Minibinder variants against the TnpV protein

A lone tryptophan sits near the C-terminus of the target, the TnpV protein from Erysipelotrichaceae, in a largely helical site that mixes hydrophobic side chains with charged ones. The binder is an 85-residue minibinder with three helices. All structures here are computed rather than measured, and every effect on binding is a prediction drawn from the modelled interface.

Target sequence: MIKVIDVQGNYLHDTYERRAKGLVKKGRASYINECTICMGSASGKEPYMEQMTKEEMLKEIELMLKNQDYFKMALDTIEKIPTDMDKELVEQRITAVMNIVKEKETTNQKLIDLWTQMYQA

Starting binder: QSAENKELIEIAKKHFNKEDHIYVLKLGIGKLQATMDILDQALSLHRKKVGKNKDSPFEKFVKSYYAESERKAKILKKILKKVSQ

The predicted pose of the binder on its target:
């Protein structure tokens, strides 16, 4: 997560890394460090920008939840493991690959859990 | 991390209309279903490589994650029905 501040230094909210990069690319923000962007600092056209628009947030959620590339890469990696390799080494390789997938999935699952809690409240 | 997710929820409460909520619910359901499909493929590939082993930590993880994904999808589908009314 990337922290978002305004040009006065007030904390606005956090955002996802892809959205932060998009804001900087569009000239609507600039990085002040690896984990923080400042809205409006890159262009000056909009001194205090609106926070993330609804449409931008929906697009970020869409990209996160539709992205299965890490799963597909994991399956491809597992398929390429030679069948004549020692079974314990194969198991270790598969486990290592799936641990990476598990880490990527944790963020998506936490988002889904929070959405579920929001609608059940 | 919890603070970031809470902020996302507050933004959704303020700015999402009914159609936005339906869209996000469908995305979540679709993600969970796609995850279930991929976990089936991962289990099949693992068994092809090392044989069936119910005591394998990998098989236990995949089966548990599949069941959890299925449970969450059922919950989101019920919510989607309520929101769509």
């Amino acid at each position: 997560m990337i922290k978002v501040i305004d040009v006065q230094g007030n904390y606005l909210h956090d955002t996802y890394e892809r959205r932060a990069k998009g804001l900087v690319k569009k000239g609507r923000a600039s990085y002040i460090n690896e984990c923080t962007i400042c809205m409006g600092s890159a262009s000056g056209k909009e001194p205090y920008m609106e926070q993330m628009t609804k449409e931008e947030m929906l697009k970020e959620i869409e990209l996160m939840l539709k992205n299965q590339d890490y799963f597909k890469m994991a399956l491809d990696t597992i398929e390429k493991i030679p069948t004549d390799m020692d079974k314990e080494l194969v198991e270790q390789r598969i486990t290592a690959v799936m641990n990476i997938v598990k880490e990527k999935e944790t963020t998506n699952q936490k988002l889904i859990d929070l959405w579920t809690q929001m609608y059940q409240a | 991390q919890s603070a970031e997710n809470k902020e996302l929820i507050e933004i959704a409460k303020k700015h999402f209309n009914k159609e936005d909520h339906i869209y996000v619910l469908k995305l979540g359901i679709g993600k969970l279903q796609a995850t279930m499909d991929i976990l089936d493929q991962a289990l099949s590939l693992h068994r092809k490589k090392v044989g069936k082993n119910k005591d394998s930590p990998f098989e236990k993880f995949v089966k548990s994650y599949y069941a959890e994904s299925e449970r969450k999808a059922k919950i989101l589908k019920k919510i989607l029905k309520k929101v769509s009314q």

Each variant is made from, and compared with, the template: the best design so far, initially the starting binder. Substitutions, and positions given by number alone, always refer to the binder.

The binder bearing p.Leu27Val + p.Leu76Arg is predicted to underperform the template. In helix 2, Leu27 rests on target Ile61 and Glu62, whereas the shorter valine meets Leu65. In helix 3, Arg76 exchanges target Thr116 for Ile112, a hydrogen bond to Gln109 and a salt bridge with Asp113. The new polar links apparently do not repay the lost leucine packing.

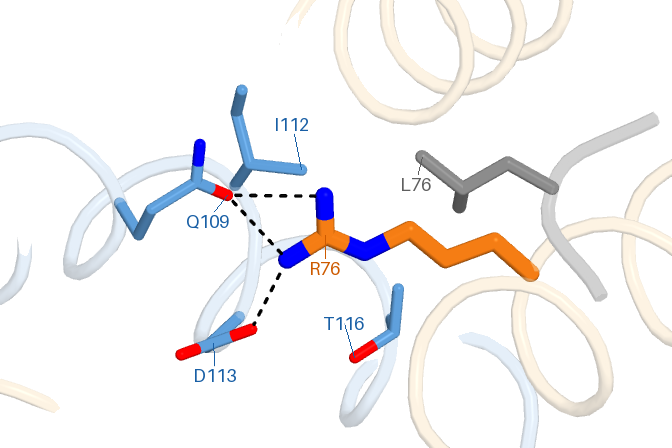
Binder p.Leu76Arg beside target Gln109, Ile112, Asp113 and Thr116, with the old side chain gray, the new one orange and target residues blue. The close-ups each come from a single predicted structure, whose polar contacts are dashed; the text follows the consensus of the predictions, so the two can differ.

The pair p.Leu27Tyr + p.Phe61Ile leaves predicted binding far weaker. Tyr27 hydrogen-bonds to target Glu62 but leaves target Ile61. In helix 3, binder Phe61 lies against target Met98 and Lys102, while the isoleucine replacing it hardly reaches the target, so lost aromatic packing may contribute.

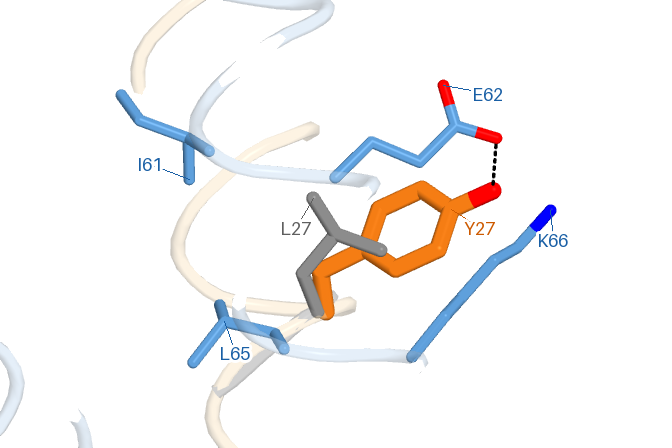
Binder p.Leu27Tyr with target Ile61, Glu62, Leu65 and Lys66.

With p.Gln1Arg + p.Lys49Leu, the prediction is about the same binding. Position 1 only grazes the target either way. In helix 2, Lys49 hydrogen-bonds to the backbone of target Glu79 and Ile81. Leucine cannot, but its packing against target Ile81, Thr83 and Val90 may compensate.

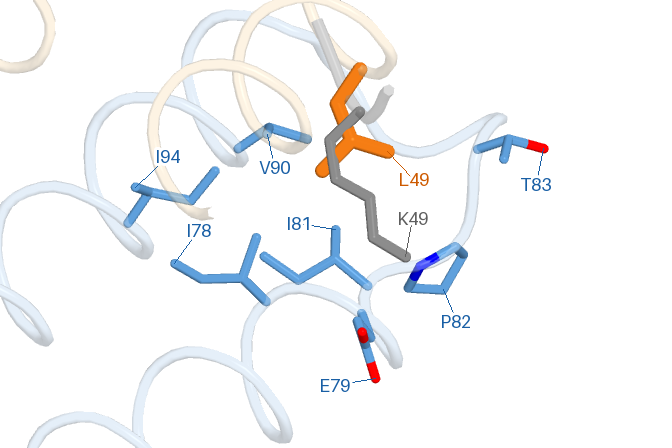
Binder p.Lys49Leu with target Glu79, Ile81, Thr83 and Val90.

For p.Val24Asp + p.Phe61Glu, we'd expect binding far weaker than the template's. Val24, in helix 2, contacts target Ile61 and Trp115, and binder Phe61 covers target Met98. The variant cannot be placed reliably, so its contacts are unknown, but burying carboxylates against these hydrophobic patches is probably costly.

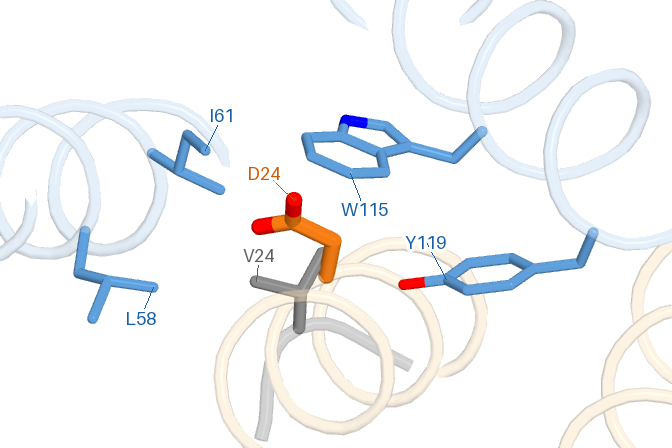
Binder p.Val24Asp, overlaid on the template's pose, with target Leu58, Ile61, Trp115 and Tyr119.

The binder bearing p.Glu4Lys + p.Tyr23His is predicted to perform like the template. Position 4, in helix 1, stays at the fringe. In helix 2, histidine loses the tyrosine's hydrogen bond to target Glu62, which suggests that bond is dispensable.

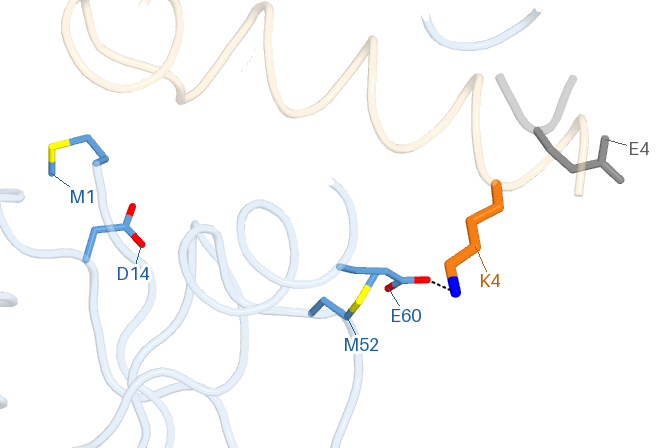
Binder p.Glu4Lys with target Asp14, Met52 and Glu60.

Introducing p.Glu7Met + p.Val50Met leaves computed binding about as good. Met7 reaches from helix 1 to target Met52, where glutamate has no steady partner. In helix 2, Met50 keeps target Val90 and adds Lys87 and Glu91. These extra contacts bring no evident benefit.

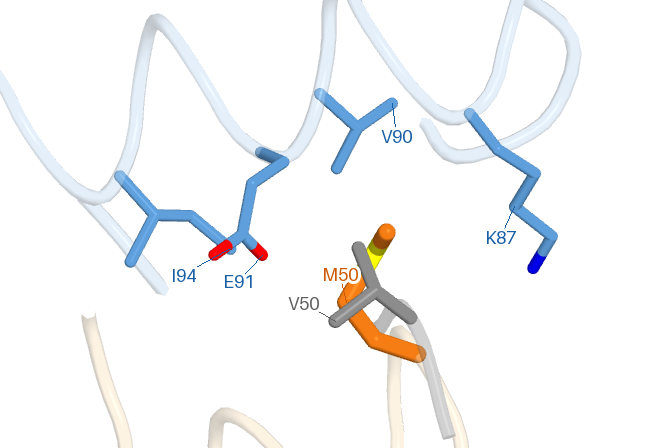
Binder p.Val50Met with target Lys87, Val90, Glu91 and Ile94.

With p.Ile9Phe + p.Leu76Phe, modelled binding is about the same. In helix 1, Phe9 keeps target Leu114 and Trp115 and trades Met118 for Leu111. Binder Phe76 keeps target Thr116 and adds Ile112 and Trp115. This surface seems to accept larger hydrophobic groups without rewarding them.

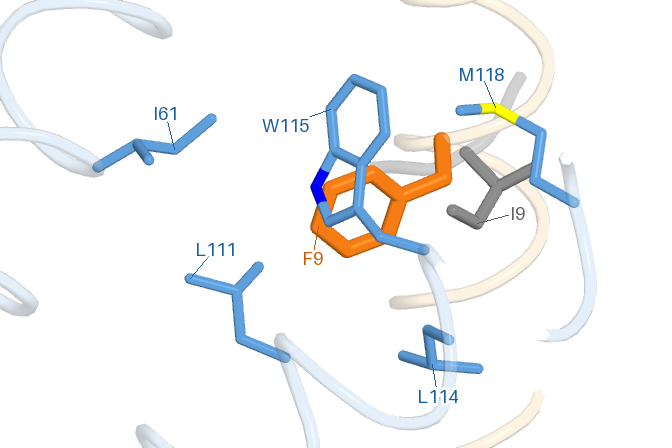
Binder p.Ile9Phe with target Leu111, Leu114, Trp115 and Met118.

For p.Leu25Arg + p.Leu32Tyr, we'd expect weaker binding. These helix 2 positions keep their respective target partners, Tyr119 and Ile112, while the arginine bonds to the backbone of target Thr116 and the tyrosine adds target Gln109. Elsewhere, binder His21 and His46 lose hydrogen bonds to target Tyr119 and Glu91, so the bulkier, more polar pair may unsettle the helix's fit.

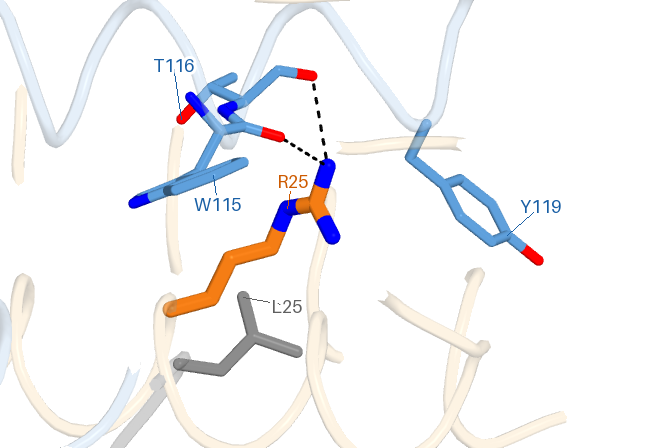
Binder p.Leu25Arg with target Trp115, Thr116 and Tyr119.

The binder bearing p.Glu4Lys + p.His21Trp is predicted to match the template. The previously peripheral position 4 forms a salt bridge with target Glu60. In helix 2, Trp21 gives up the histidine's hydrogen bond to target Tyr119 and lies on Trp115 and Met118. Binder Ala12 and Phe16 lose touch with target Trp115, so gains and losses may cancel.

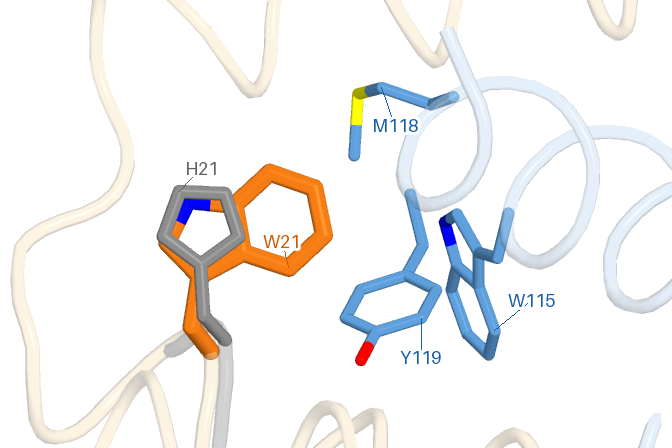
Binder p.His21Trp with target Trp115, Met118 and Tyr119.

Making p.Lys31Gly + p.Ile75Arg leaves a weaker predicted binder. In helix 2, Lys31 lies along target Leu65 and Asn108, hydrogen-bonds to Tyr70 and forms a salt bridge with Glu105. Glycine loses these interactions and may also loosen the helix. In helix 3, Arg75 makes firmer contact with target Thr116, but binder Leu76 loses it.

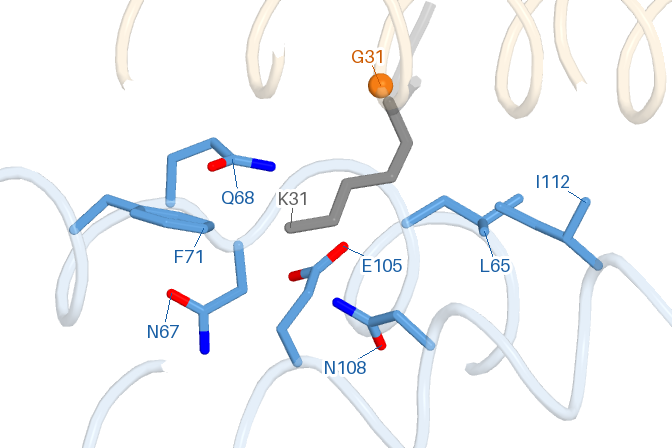
Binder p.Lys31Gly with target Leu65, Gln68, Glu105 and Asn108.

With p.Lys31His + p.Phe58Ser, predicted binding is far better, and this variant becomes the template. His31 retains target Leu65 and Asn108 and hydrogen-bonds to both the Leu65 backbone and Glu105, bridging two target helices. Near the start of helix 3, Ser58 gives up the phenylalanine's contact with target Met98, keeps Ile94, and bonds to Glu91 through both backbone and side chain. A small hydrogen-bond donor plausibly suits that carboxylate, though neither substitution can be credited alone.

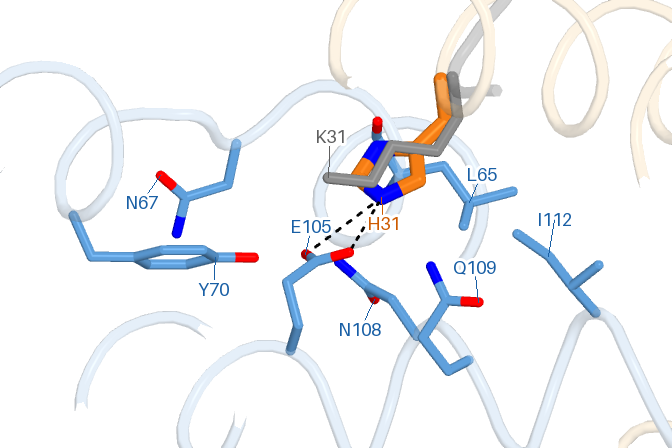
Binder p.Lys31His with target Leu65, Tyr70, Glu105 and Asn108.

The binder bearing p.His21Leu + p.Leu45Val is predicted to fall short of the new template. Leu21 still touches target Tyr119 but cannot hydrogen-bond to it. Further along helix 2, Val45 keeps target Ile78 and Glu79 but no longer reaches Leu75. Either loss could matter.

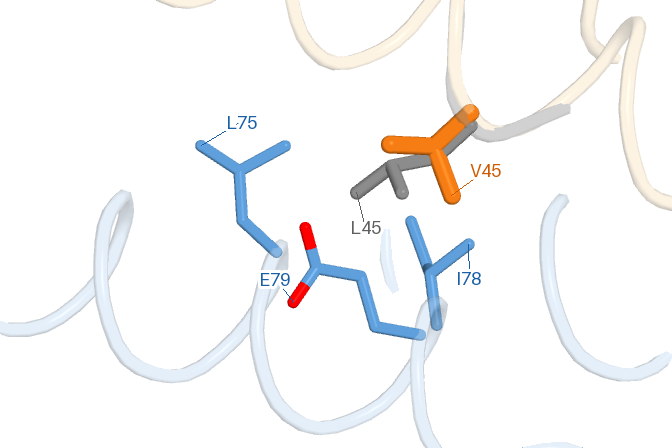
Binder p.Leu45Val with target Leu75, Ile78 and Glu79.

The pair p.Ile11Val + p.Phe16Met leaves computed binding weaker. Val11, in helix 1, still meets target Met57. Met16, in the following loop, keeps target Lys54, Met57, Leu58 and Trp115. With the partners unchanged, the contacts do not explain the decline.

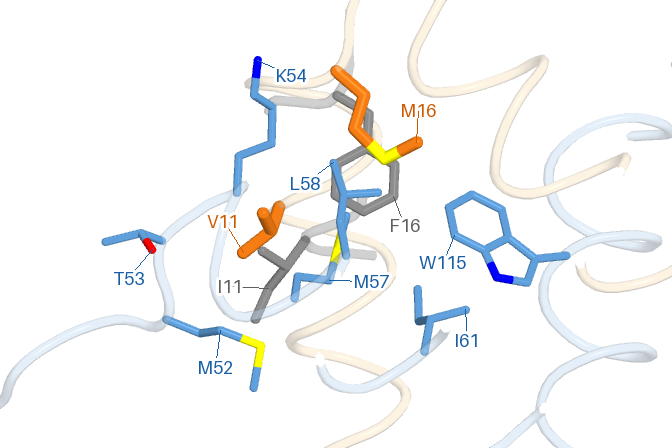
Binder p.Ile11Val + p.Phe16Met with target Lys54, Met57, Leu58 and Trp115.

With p.Ala12Phe + p.Ile38Phe, modelled binding is better, and both substitutions join the template. In helix 1, Ala12 only brushes target Met57, whereas phenylalanine reaches Ile61, Leu111, Leu114 and Met118. In helix 2, Phe38 keeps target Phe71 and Leu75, leaves Gln68, and adds Ala74, Met98 and Val101. Each ring appears to fill hydrophobic space between target helices, although their separate contributions are unknown.

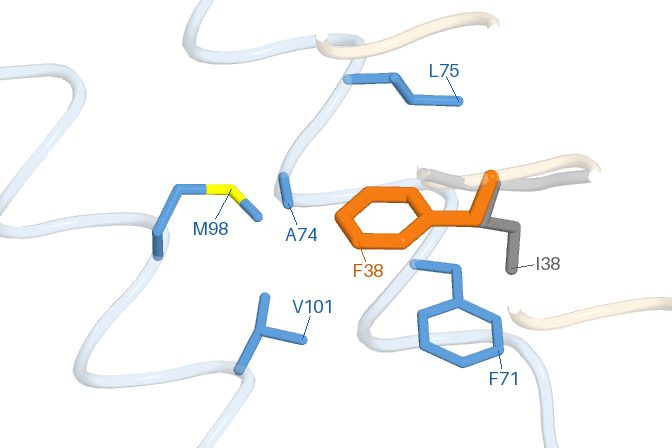
Binder p.Ile38Phe, with the old binder overlaid on the new pose, beside target Phe71, Ala74, Leu75, Met98 and Val101.

For p.Ile9Leu + p.Tyr65Phe, we'd expect weaker binding than this template's. Leu9 keeps target Leu114 and Met118 but loses Gln117. In helix 3, Phe65 lacks the hydroxyl that bonds to target Glu105 and Gln109. Those bonds also disappear in earlier variants that suffer no penalty, so they are an uncertain explanation.

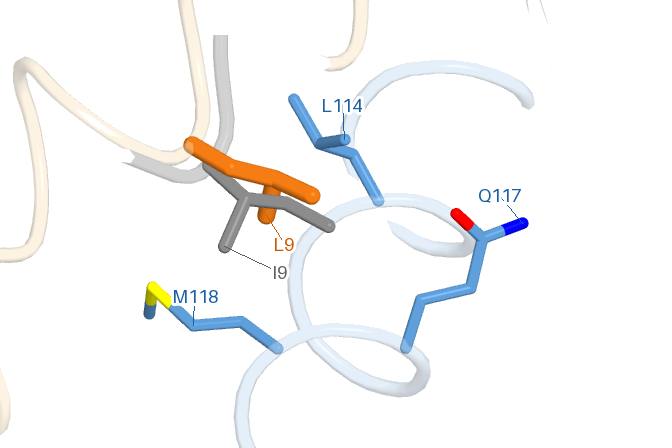
Binder p.Ile9Leu with target Leu114, Gln117 and Met118.

The binder bearing p.Asn5Tyr + p.Phe38Trp is predicted to perform like the template. Position 5, in helix 1, stays on target Leu114. Trp38 keeps the phenylalanine's partners and adds a hydrogen bond to the backbone of target Phe71, suggesting the pocket has room for a larger aromatic ring.

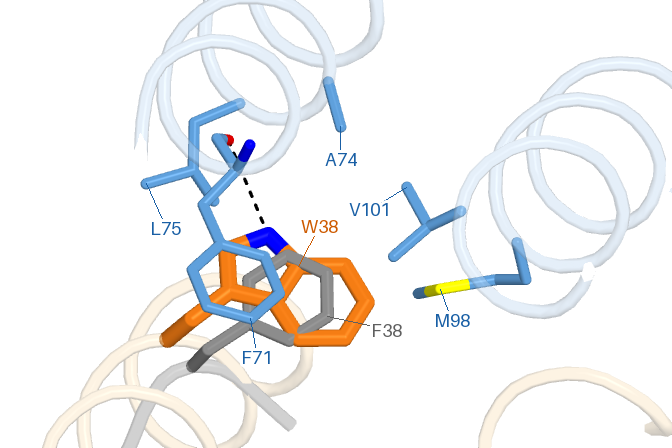
Binder p.Phe38Trp with target Phe71, Ala74, Leu75, Met98 and Val101.

Introducing p.Asn5Glu + p.Ala34Gly leaves predicted binding about equal. Glu5 still contacts target Leu114. In helix 2, Gly34 lacks the methyl group that rests on target Gln68, apparently a minor contact.

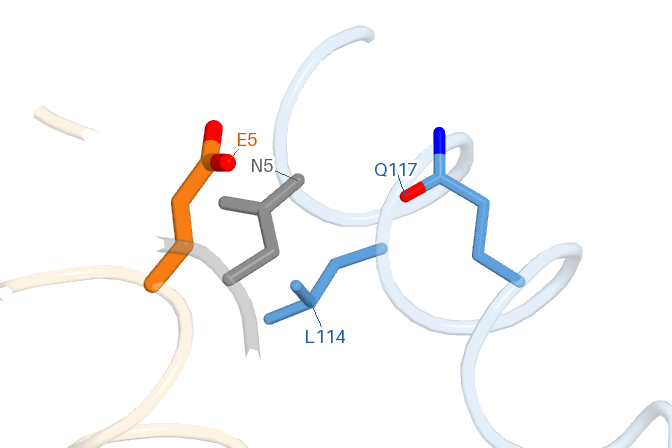
Binder p.Asn5Glu with target Leu114 and Gln117.

With p.His15Tyr + p.Lys49Ile, computed binding is about the same. Position 15, at the end of helix 1, only skims target Lys54 in either form. Ile49 replaces the lysine's backbone-directed hydrogen bonds with packing against target Ile78, Ile81 and Val90, much as leucine does there.

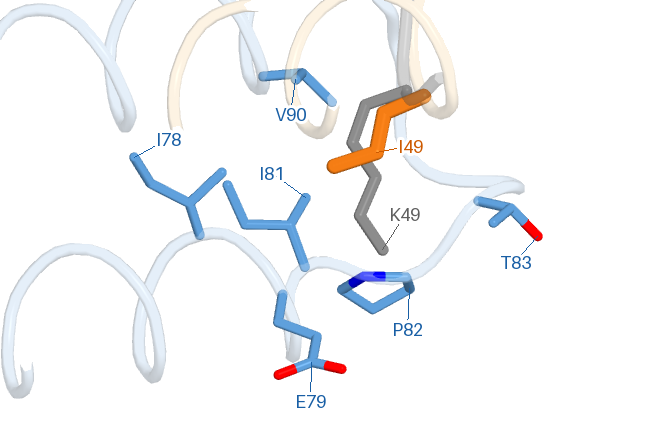
Binder p.Lys49Ile with target Ile78, Glu79, Ile81 and Val90.

For p.Leu27Asp + p.Phe38His, we'd expect weaker binding. Asp27 loses target Leu65 and Lys66 and sets a negative charge beside Glu62. His38 hydrogen-bonds to target Gln68 but withdraws from Ala74, Met98 and Val101. Both side chains are probably too polar for the surfaces they face.

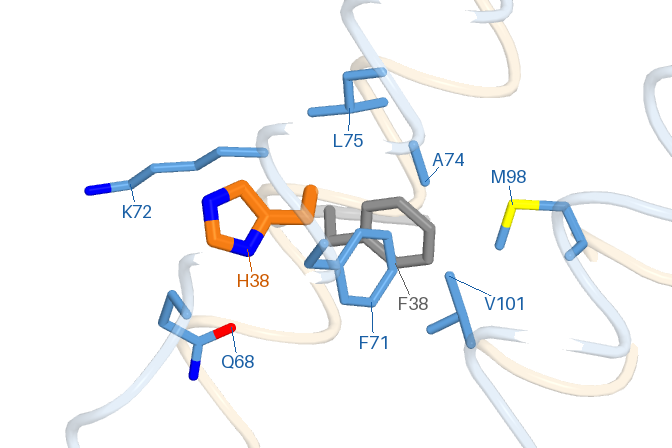
Binder p.Phe38His with target Gln68, Phe71, Leu75, Met98 and Val101.

The best design overall carries p.Ala12Phe + p.Lys31His + p.Ile38Phe + p.Phe58Ser. It is predicted to bind far better than the starting binder, and its interface is modelled with confidence.

Final binder: QSAENKELIEIFKKHFNKEDHIYVLKLGIGHLQATMDFLDQALSLHRKKVGKNKDSPSEKFVKSYYAESERKAKILKKILKKVSQ

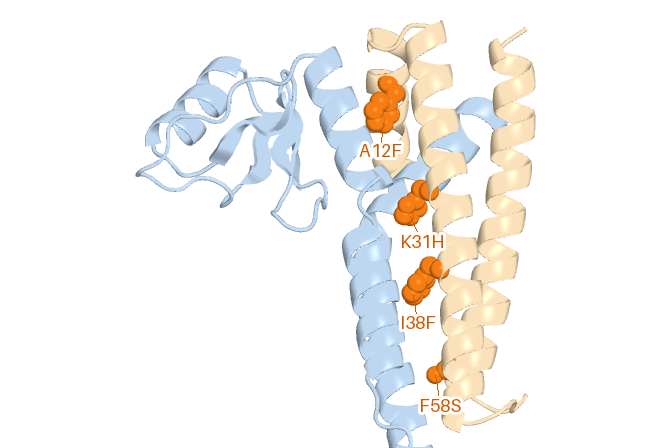
The whole final complex, with the target pale blue, the binder pale orange and side chains that differ from the start as orange spheres.

The predictions favor a binder that fills the hydrophobic spaces between target helices and offers hydrogen bonds to nearby glutamates, though all the evidence comes from paired substitutions. They favor phenylalanine at position 12, against target Ile61, Leu111, Leu114 and Met118, and phenylalanine or tryptophan at 38, against target Phe71, Met98 and Val101. The preferred polar anchors are histidine at 31, between target Leu65 and Glu105, and serine at 58, beside target Glu91. Binder Val24, Leu27 and Phe61 appear worth keeping, while positions 1, 4, 5, 7, 15 and 49 tolerate the changes tried.

The predictions disfavor variants that place acidic residues at 24, 27 or 61, glycine at 31, histidine at 38, or arginine in place of the leucines at 25 and 76. Extra contacts alone do not promise a predicted gain, least of all when a new polar bond comes at the expense of hydrophobic packing in the middle of the site.